Designing a nanobody against a PilZ domain-containing protein

The target is a PilZ domain-containing protein from the Rhizobium/Agrobacterium group.

Target sequence: MRTLKAARIILKSGFSTFNCIVKNISASGAKLTGDNFLELPDEFDLLLDGGKKVHCVVRWRKISEIGVEFA

Starting nanobody sequence: QVQLQESGGGLVQAGGSLRLSCAASGRTSSILEMGWFRQAPGKEREFVAAIELYRGKTKYVDSVKGRFTISRDNSKNTVYLEMNSLKPEDTAVYYCGAADVISPDDTSPEVFDYWGQGTQVTVSS

This is the structural model for those sequences.
């Protein structure tokens, strides 16, 4: 499902957040676009529009795109 | 568009050491991960080690952990495989691979788009 909705990546500390765009989302995962994905850890939380938070495991990353699976 | 050149292979006795090098040239700005695979006669190409060029994170097949170390020198577009405590079962052609994607849990050769011509490592008893 293609969505182009804003979201926030939340790191383990809870003090570091990054904006991203959810480009595709399904029940099991998402493709995110944004900046500086090369330095992100392989697991993080994603705060979706509407307040839902899901735990993500990175399956692949490129310079400006990242594919995650929900855990 | 990306060329990979391996060097450093050769014949060594069991217990010995070798250091392989792989220099990347061409359109290297998109390369995010480089690694080593090996292939013995009659076998499929198998994963040995990989390193993410930006974060420096490494992966190893279990059979080489503690004996092999992968490292990088981004100023030279080069990765190295330092091989210690070599065993006869390490004998293979070692191939350098490069990818424009990082896949933390996928070590298959299909992830890698560019390959070198290989360098022979022979470990005698």
């Amino acid at each position: 499902m293609r969505t182009l909705k804003a979201a926030r990546i939340i790191l383990k500390s809870g003090f570091s957040t990054f904006n991203c765009i959810v480009k595709n989302i399904s029940a099991s995962g998402a493709k995110l676009t944004g900046d500086n994905f090369l330095e992100l850890p392989d697991e993080f939380d994603l705060l979706l529009d509407g307040g839902k938070k899901v735990h993500c495991v990175v399956r692949w990353r490129k310079i400006s795109e990242i594919g995650v699976e929900f855990a | 568009q990306v060329q990979l050149q391996e060097s450093g292979g050769g014949l060594v006795q069991a217990g010995g050491s070798l250091r392989l090098s792989c220099a990347a040239s061409g359109r290297t700005s998109s390369i995010l991960e480089m690694g080593w695979f090996r292939q013995a006669p009659g076998k499929e190409r198998e994963f040995v080690a990989a390193i993410e060029l930006y974060r420096g994170k490494t992966k190893y097949v279990d059979s080489v952990k503690g004996r092999f170390t992968i490292s990088r020198d981004n100023s030279k577009n080069t990765v190295y495989l330092e091989m210690n405590s070599l065993k006869p079962e390490d004998t293979a052609v070692y191939y350098c691979g490069a990818a424009d994607v990082i896949s933390p849990d996928d070590t298959s050769p299909e992830v890698f788009d560019y390959w070198g011509q290989g360098t022979q490592v022979t470990v005698s008893s």

All structures and binding outcomes here are computed predictions, not measurements.

1. Predicted binding strength for Y54F+R55L is far lower than for the starting design. In the binder's CDR2, Y54 rests against target L38 and E39, while R55 touches target E39, hydrogen-bonds to the L40 backbone and forms a salt bridge with D42. Leucine can make neither polar interaction, which may be why this candidate finds no reliable pose, though Y54F could contribute.

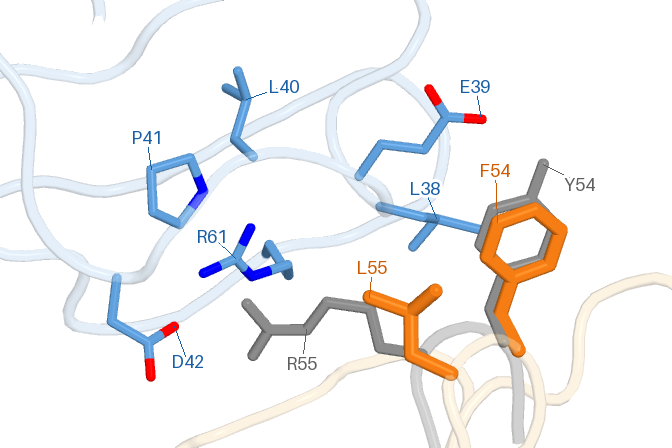
Y54F+R55L near target L38, E39, L40 and D42, with old side chains gray, new ones orange and target residues blue. Throughout, dashed lines are the polar contacts of just the one model drawn; the text follows the consensus of the predictions, so the two can differ.

2. S103H+P104L outperforms the starting design in modelled binding. In CDR3, histidine lies against target W60, which serine only grazed. Leucine gives up proline's packing on target D42 and V58 but gains packing and a backbone hydrogen bond with R59. Either replacement could be responsible, and both are carried forward.

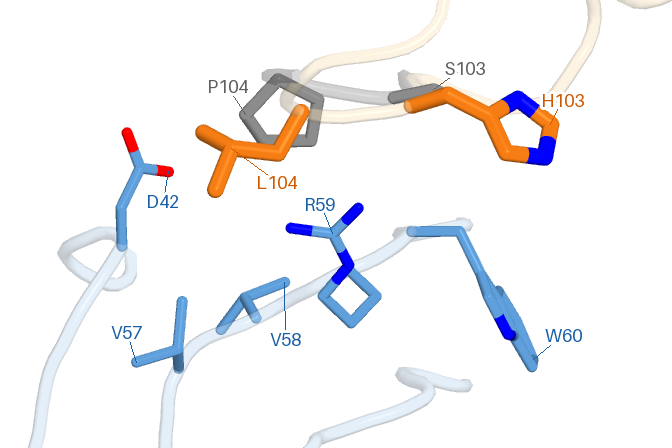
S103H+P104L beside target D42, V58, R59 and W60.

3. With Y54K, the binder's predicted hold is essentially unchanged. Lysine keeps tyrosine's contact with target L38 and adds a salt bridge to E39, perhaps gaining little because pairing charges costs them some hydration. Tyrosine stays.

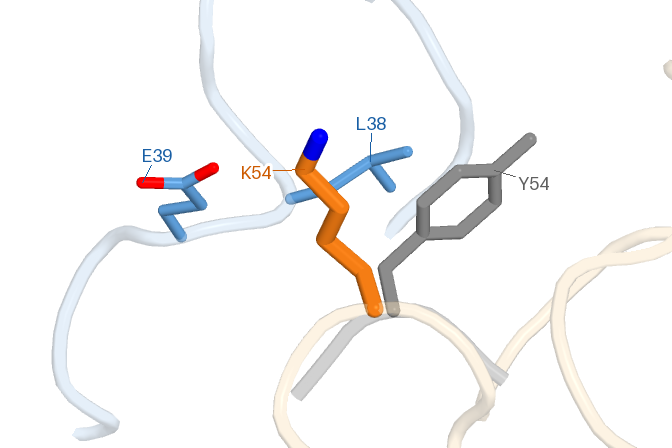
Y54K beside target L38 and E39.

4. The computed effect of R55I+D105S is a large drop in target engagement relative to the best design so far. The candidate cannot be placed with confidence. It removes the charges that pair binder R55 with target D42 and binder D105 with target R59, and either loss could matter.

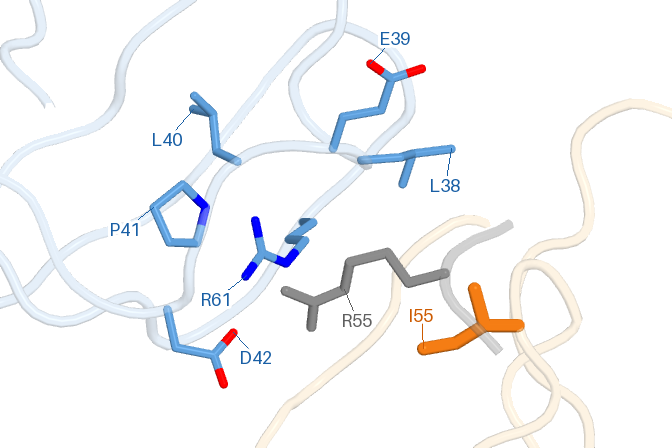
R55I near target E39, L40, D42 and R61.

5. V101Y+L104T is predicted to make a worse binder. In CDR3, tyrosine reaches target W60 as well as K62, and threonine keeps the contacts with target R59 while adding a hydrogen bond to the V58 backbone. Binder L32 does lose target I63, but the contacts offer no clear explanation.

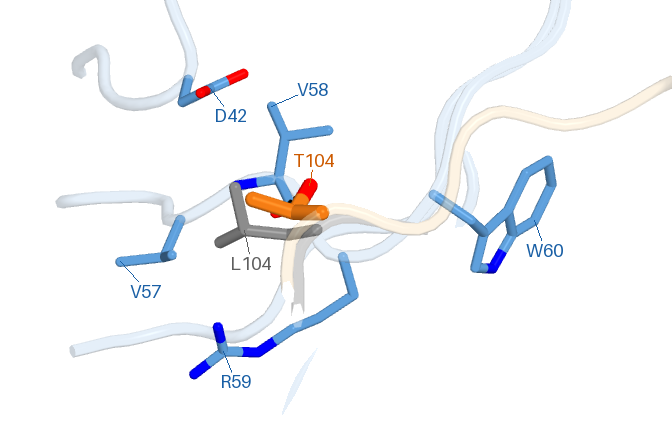
L104T beside target V58, R59 and W60.

6. Modelled binding strength for R55I+H103R falls far below that of the best design so far, and no dependable pose emerges. Arginine replaces the histidine lying on target W60, and isoleucine cannot bond to target L40 or D42. Loss of binder R55 is the recurring suspect, though it has not been isolated.

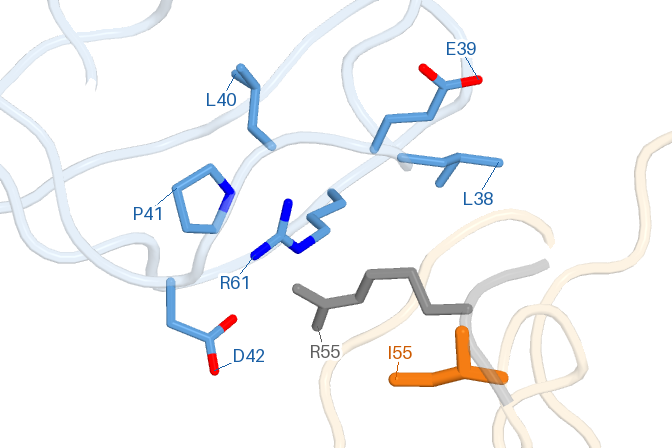
R55I and the target loop from L38 to D42, with R61.

7. D105Y outperforms the best design so far in predicted binding. This CDR3 position trades a salt bridge with target R59 for packing against V57 and R59. An aromatic ring can cover both the valine and the arginine's aliphatic stem, which seems to be worth more than the ion pair. The replacement is kept.

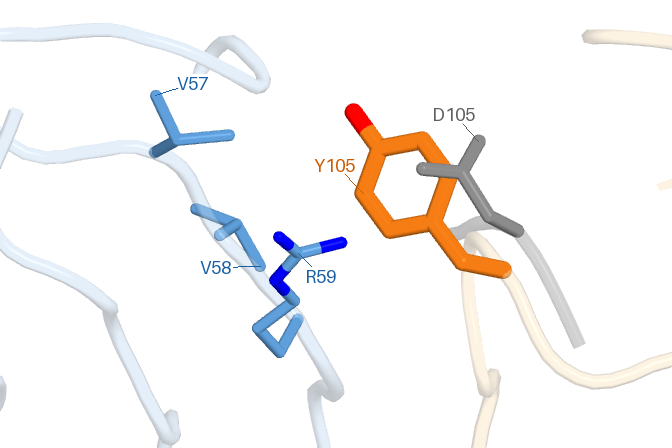
D105Y beside target V57, V58 and R59.

8. With L32F+V101H, the computed hold is much weaker and the binder's placement is uncertain. L32 in CDR1 normally sits among target L38, K62 and I63, with binder V101 against target W60 and K62. Larger rings may crowd this shared patch.

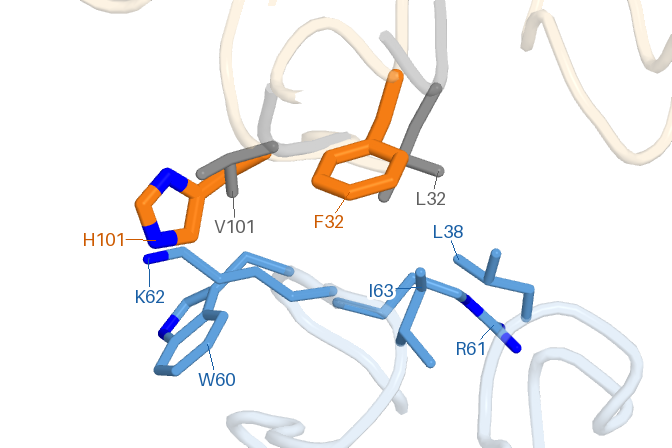
L32F+V101H near target L38, W60, K62 and I63.

9. The predicted effect of I102T+Y105L is sharply reduced engagement, with no trustworthy pose. Binder I102 in CDR3 pairs its backbone with target R61 and packs against that residue. Threonine offers less nonpolar surface there, while leucine removes the ring covering target V57 and R59, so both may contribute.

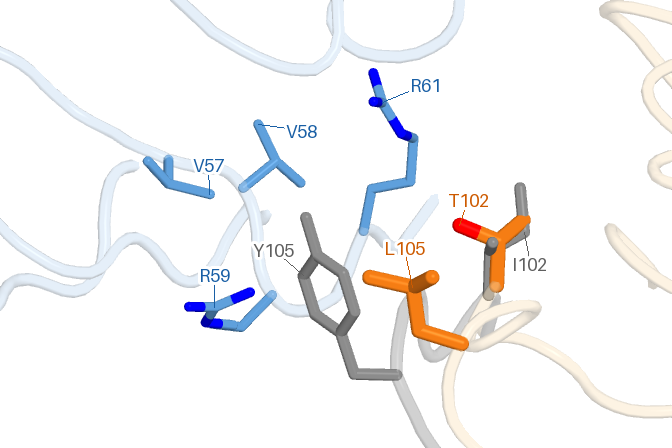
I102T+Y105L near target V57, R59 and R61.

10. L104F+Y105S is expected to make a far worse binder. Phenylalanine keeps target D42 and R59, including the backbone hydrogen bond, but loses V58. Serine makes no lasting contact where tyrosine covered target V57 and R59. Thinner packing along this strand is the likely cost.

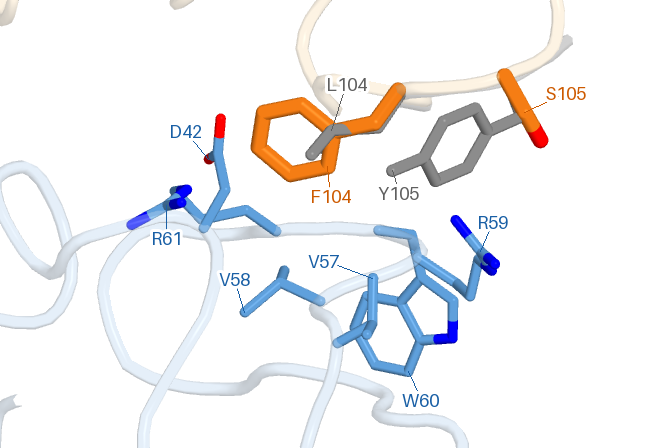
L104F+Y105S beside target D42, V57, V58 and R59.

11. Computed binding strength for Y54I+I102D is far below that of the best design so far. Aspartate might look a natural partner for target R61, but no convincing complex forms. Binder I102 may be valuable for nonpolar packing along that arginine, although the change at binder position 54, beside target L38, confounds the reading.

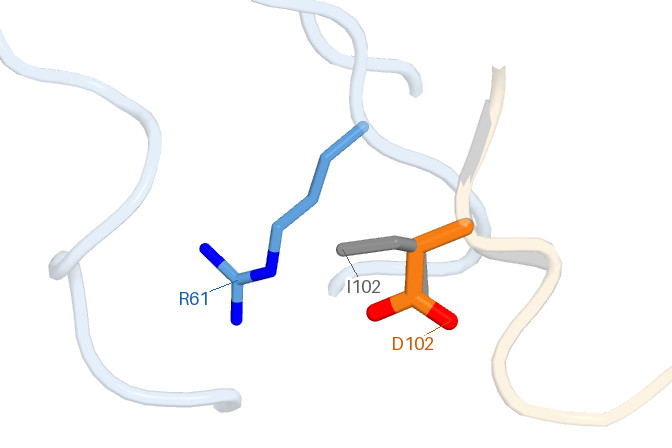
I102D beside target R61.

12. L32F+Y54E badly underperforms the best design so far in modelled binding, leaving the pose unresolved. Phenylalanine may again fit poorly among target L38, K62 and I63. Glutamate, replacing a tyrosine on target L38, could also be repelled by neighbouring E39.

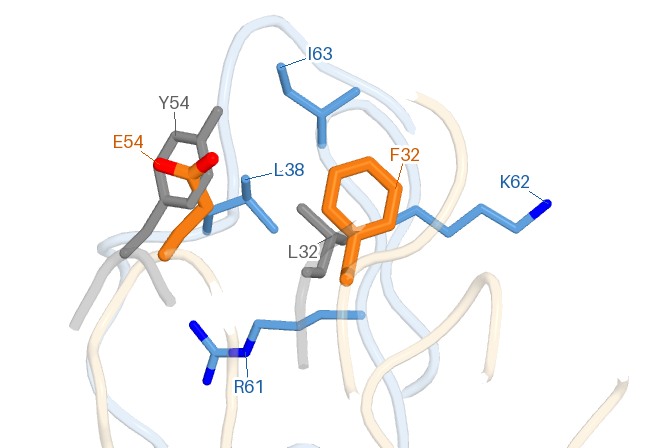
L32F+Y54E near target L38, K62 and I63.

13. With R55G+L104S, the predicted hold is weaker. Glycine only brushes target E39, losing arginine's bonds to L40 and D42. Serine keeps the backbone bond to target R59 and exchanges leucine's packing for hydrogen bonds to D42 and the V58 backbone. These apparently do not make up for the losses.

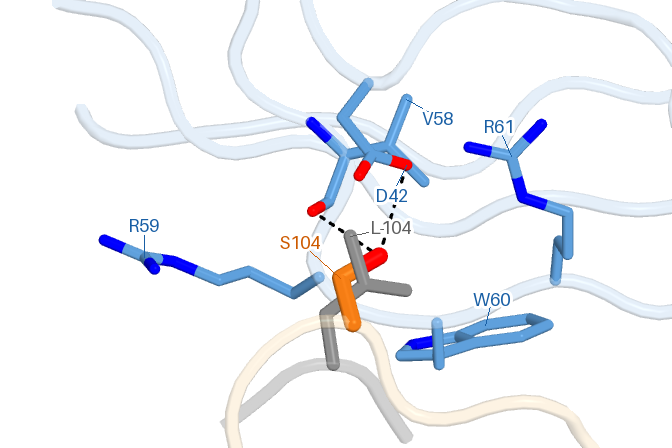
L104S beside target D42, V58 and R59.

14. Y105R leaves computed engagement comparable to the best design so far. Arginine gives up the packing on target V57 and R59 for a salt bridge with E69, and binder L32 loses target I63. The gains and losses seem to cancel, and tyrosine is retained.

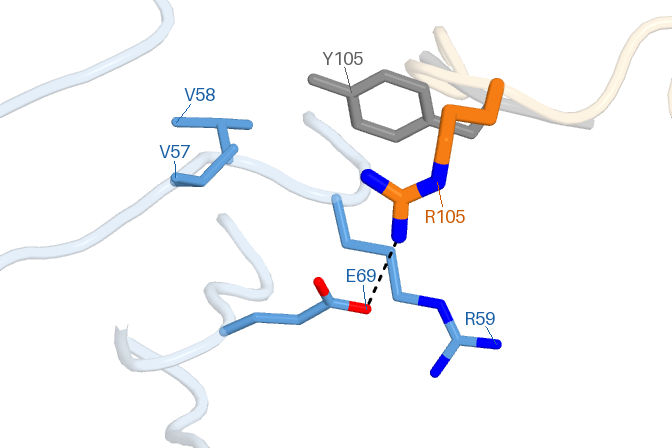
Y105R near target V57, R59 and E69.

15. L32Y+Y105N is predicted to make a much poorer binder, without a well-defined pose. Another ring replaces the leucine lodged among target L38, K62 and I63, again suggesting a size limit. However, asparagine is also unlikely to reproduce tyrosine's packing on target V57 and R59.

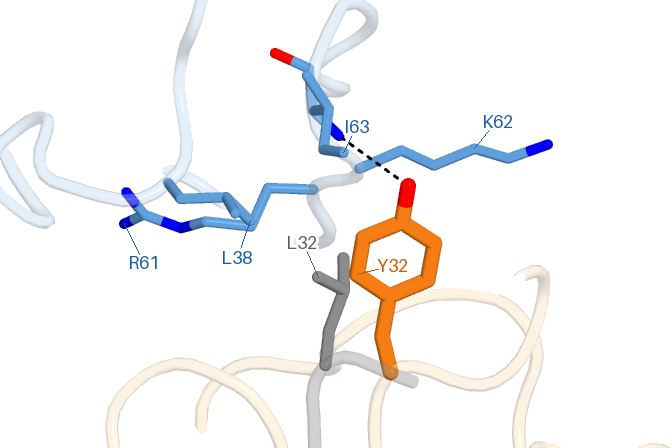
L32Y near target L38, K62 and I63.

16. Predicted binding strength for V101R is far lower than for the best design so far. Valine packs against target W60 and K62, whereas arginine loses W60 and brings its positive charge close to K62. Binder L104 and Y105 also lose target V58 and V57, respectively, suggesting that repulsion disturbs the rest of CDR3.

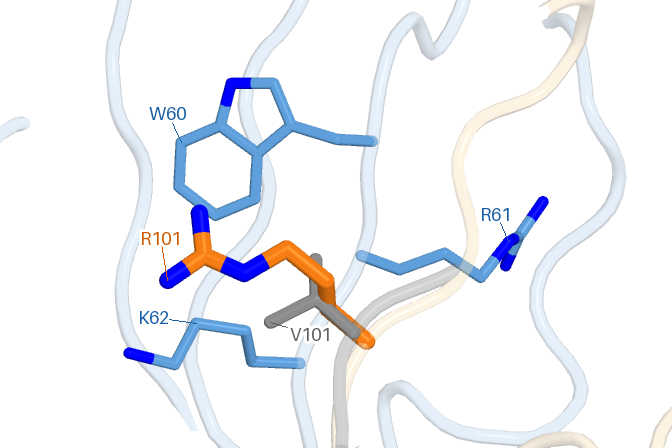
V101R beside target W60, R61 and K62.

17. Y54A+E110S outperforms the best design so far in computed binding. Alanine still touches target L38, so that contact needs no ring. Position 110 in CDR3 has no persistent target contact before or after. The contacts do not explain the gain, and both replacements are carried forward.

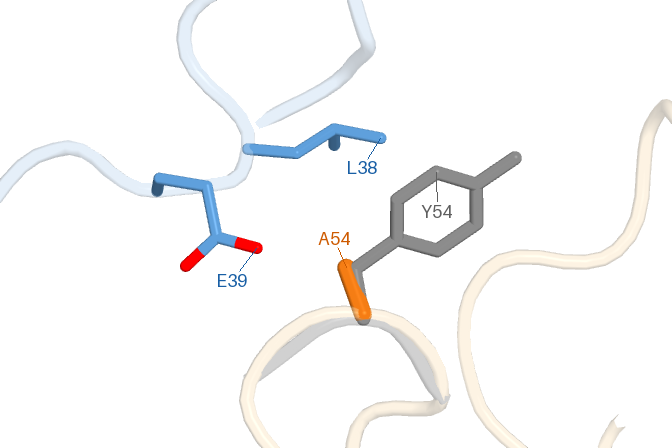
Y54A beside target L38 and E39.

18. With D100L+L104P, the modelled hold is stronger. In CDR3, D100 only grazed target K62, and leucine makes no stable contact. The restored proline keeps target D42 and V58 but loses the packing and backbone bond with R59. Binder Y105 shifts from target R59 to D42, and binder L32 loses target I63. The contacts give no obvious reason for the gain, though proline might stiffen the loop usefully in this context. Both replacements are kept.

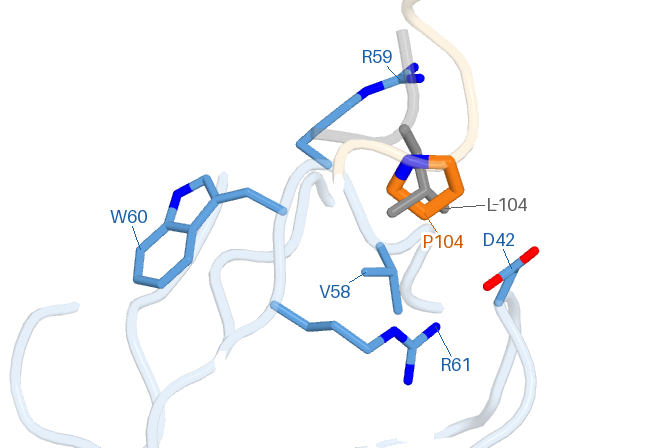
L104P beside target D42, V58 and R59.

19. The predicted effect of R55I+K57S is a large loss of engagement. Both original CDR2 residues form salt bridges with target D42, and binder R55 also bonds to the target L40 backbone. Isoleucine merely rests on target E39 and serine makes no steady contact, so losing this polar anchor is the probable cause.

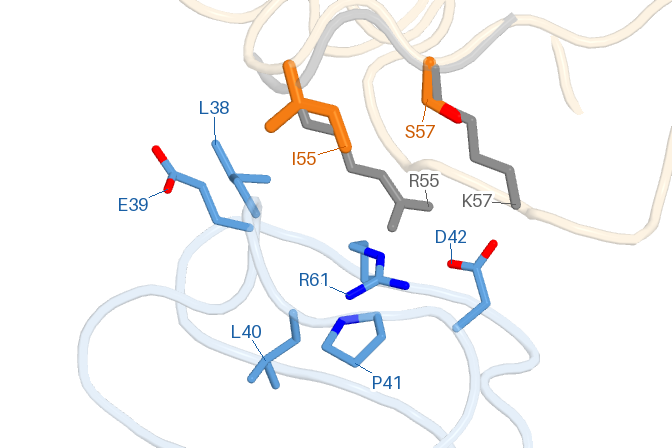
R55I+K57S near target E39, L40 and D42.

The best design overall is candidate 18, which is predicted to bind far better than the starting nanobody and has a confidently modelled interface. It carries Y54A+D100L+S103H+D105Y+E110S, with position 104 back at its original proline.

Final sequence: QVQLQESGGGLVQAGGSLRLSCAASGRTSSILEMGWFRQAPGKEREFVAAIELARGKTKYVDSVKGRFTISRDNSKNTVYLEMNSLKPEDTAVYYCGAALVIHPYDTSPSVFDYWGQGTQVTVSS

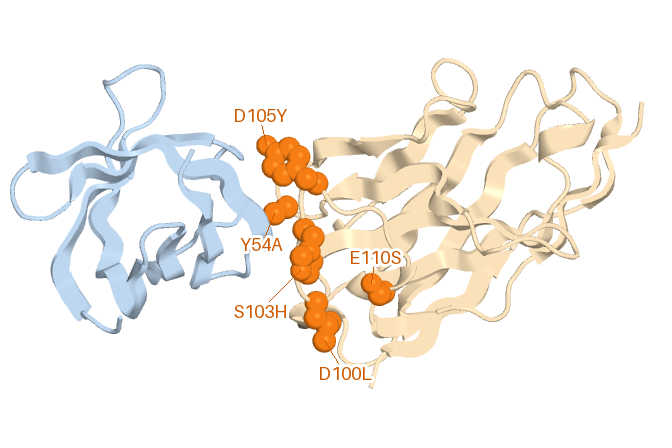
The final complex, with the target pale blue, the binder pale orange and side chains that differ from the start as orange spheres.

The predictions favor a binder that meets target D42 with positive charge and lays CDR3 along the target segment from V57 to K62. Binder R55 and K57 supply the charge, and R55 also bonds to the target L40 backbone. Although it lies near the like-charged target R61, every candidate lacking it fares worse, always with a second replacement present.

In CDR3, the models favor compact, nonpolar V101 against target W60 and K62, I102 packed and backbone-paired with target R61, and H103 on target W60. Binder position 104 accepts proline or leucine, depending on context. At 105, tyrosine packing on target V57 beats aspartate, and arginine does about as well as tyrosine by reaching target E69. Elsewhere, leucine suits binder position 32, while 54 accommodates tyrosine, lysine or alanine. Binder L100 and S110 accompany gains but have no demonstrated interface role.

The predictions argue most directly against arginine at binder position 101, next to target K62. On the weaker evidence of paired replacements, they also disfavor aromatic rings at 32, polar or acidic side chains at 102, small polar ones at 105, and removing the basic residues that face target D42.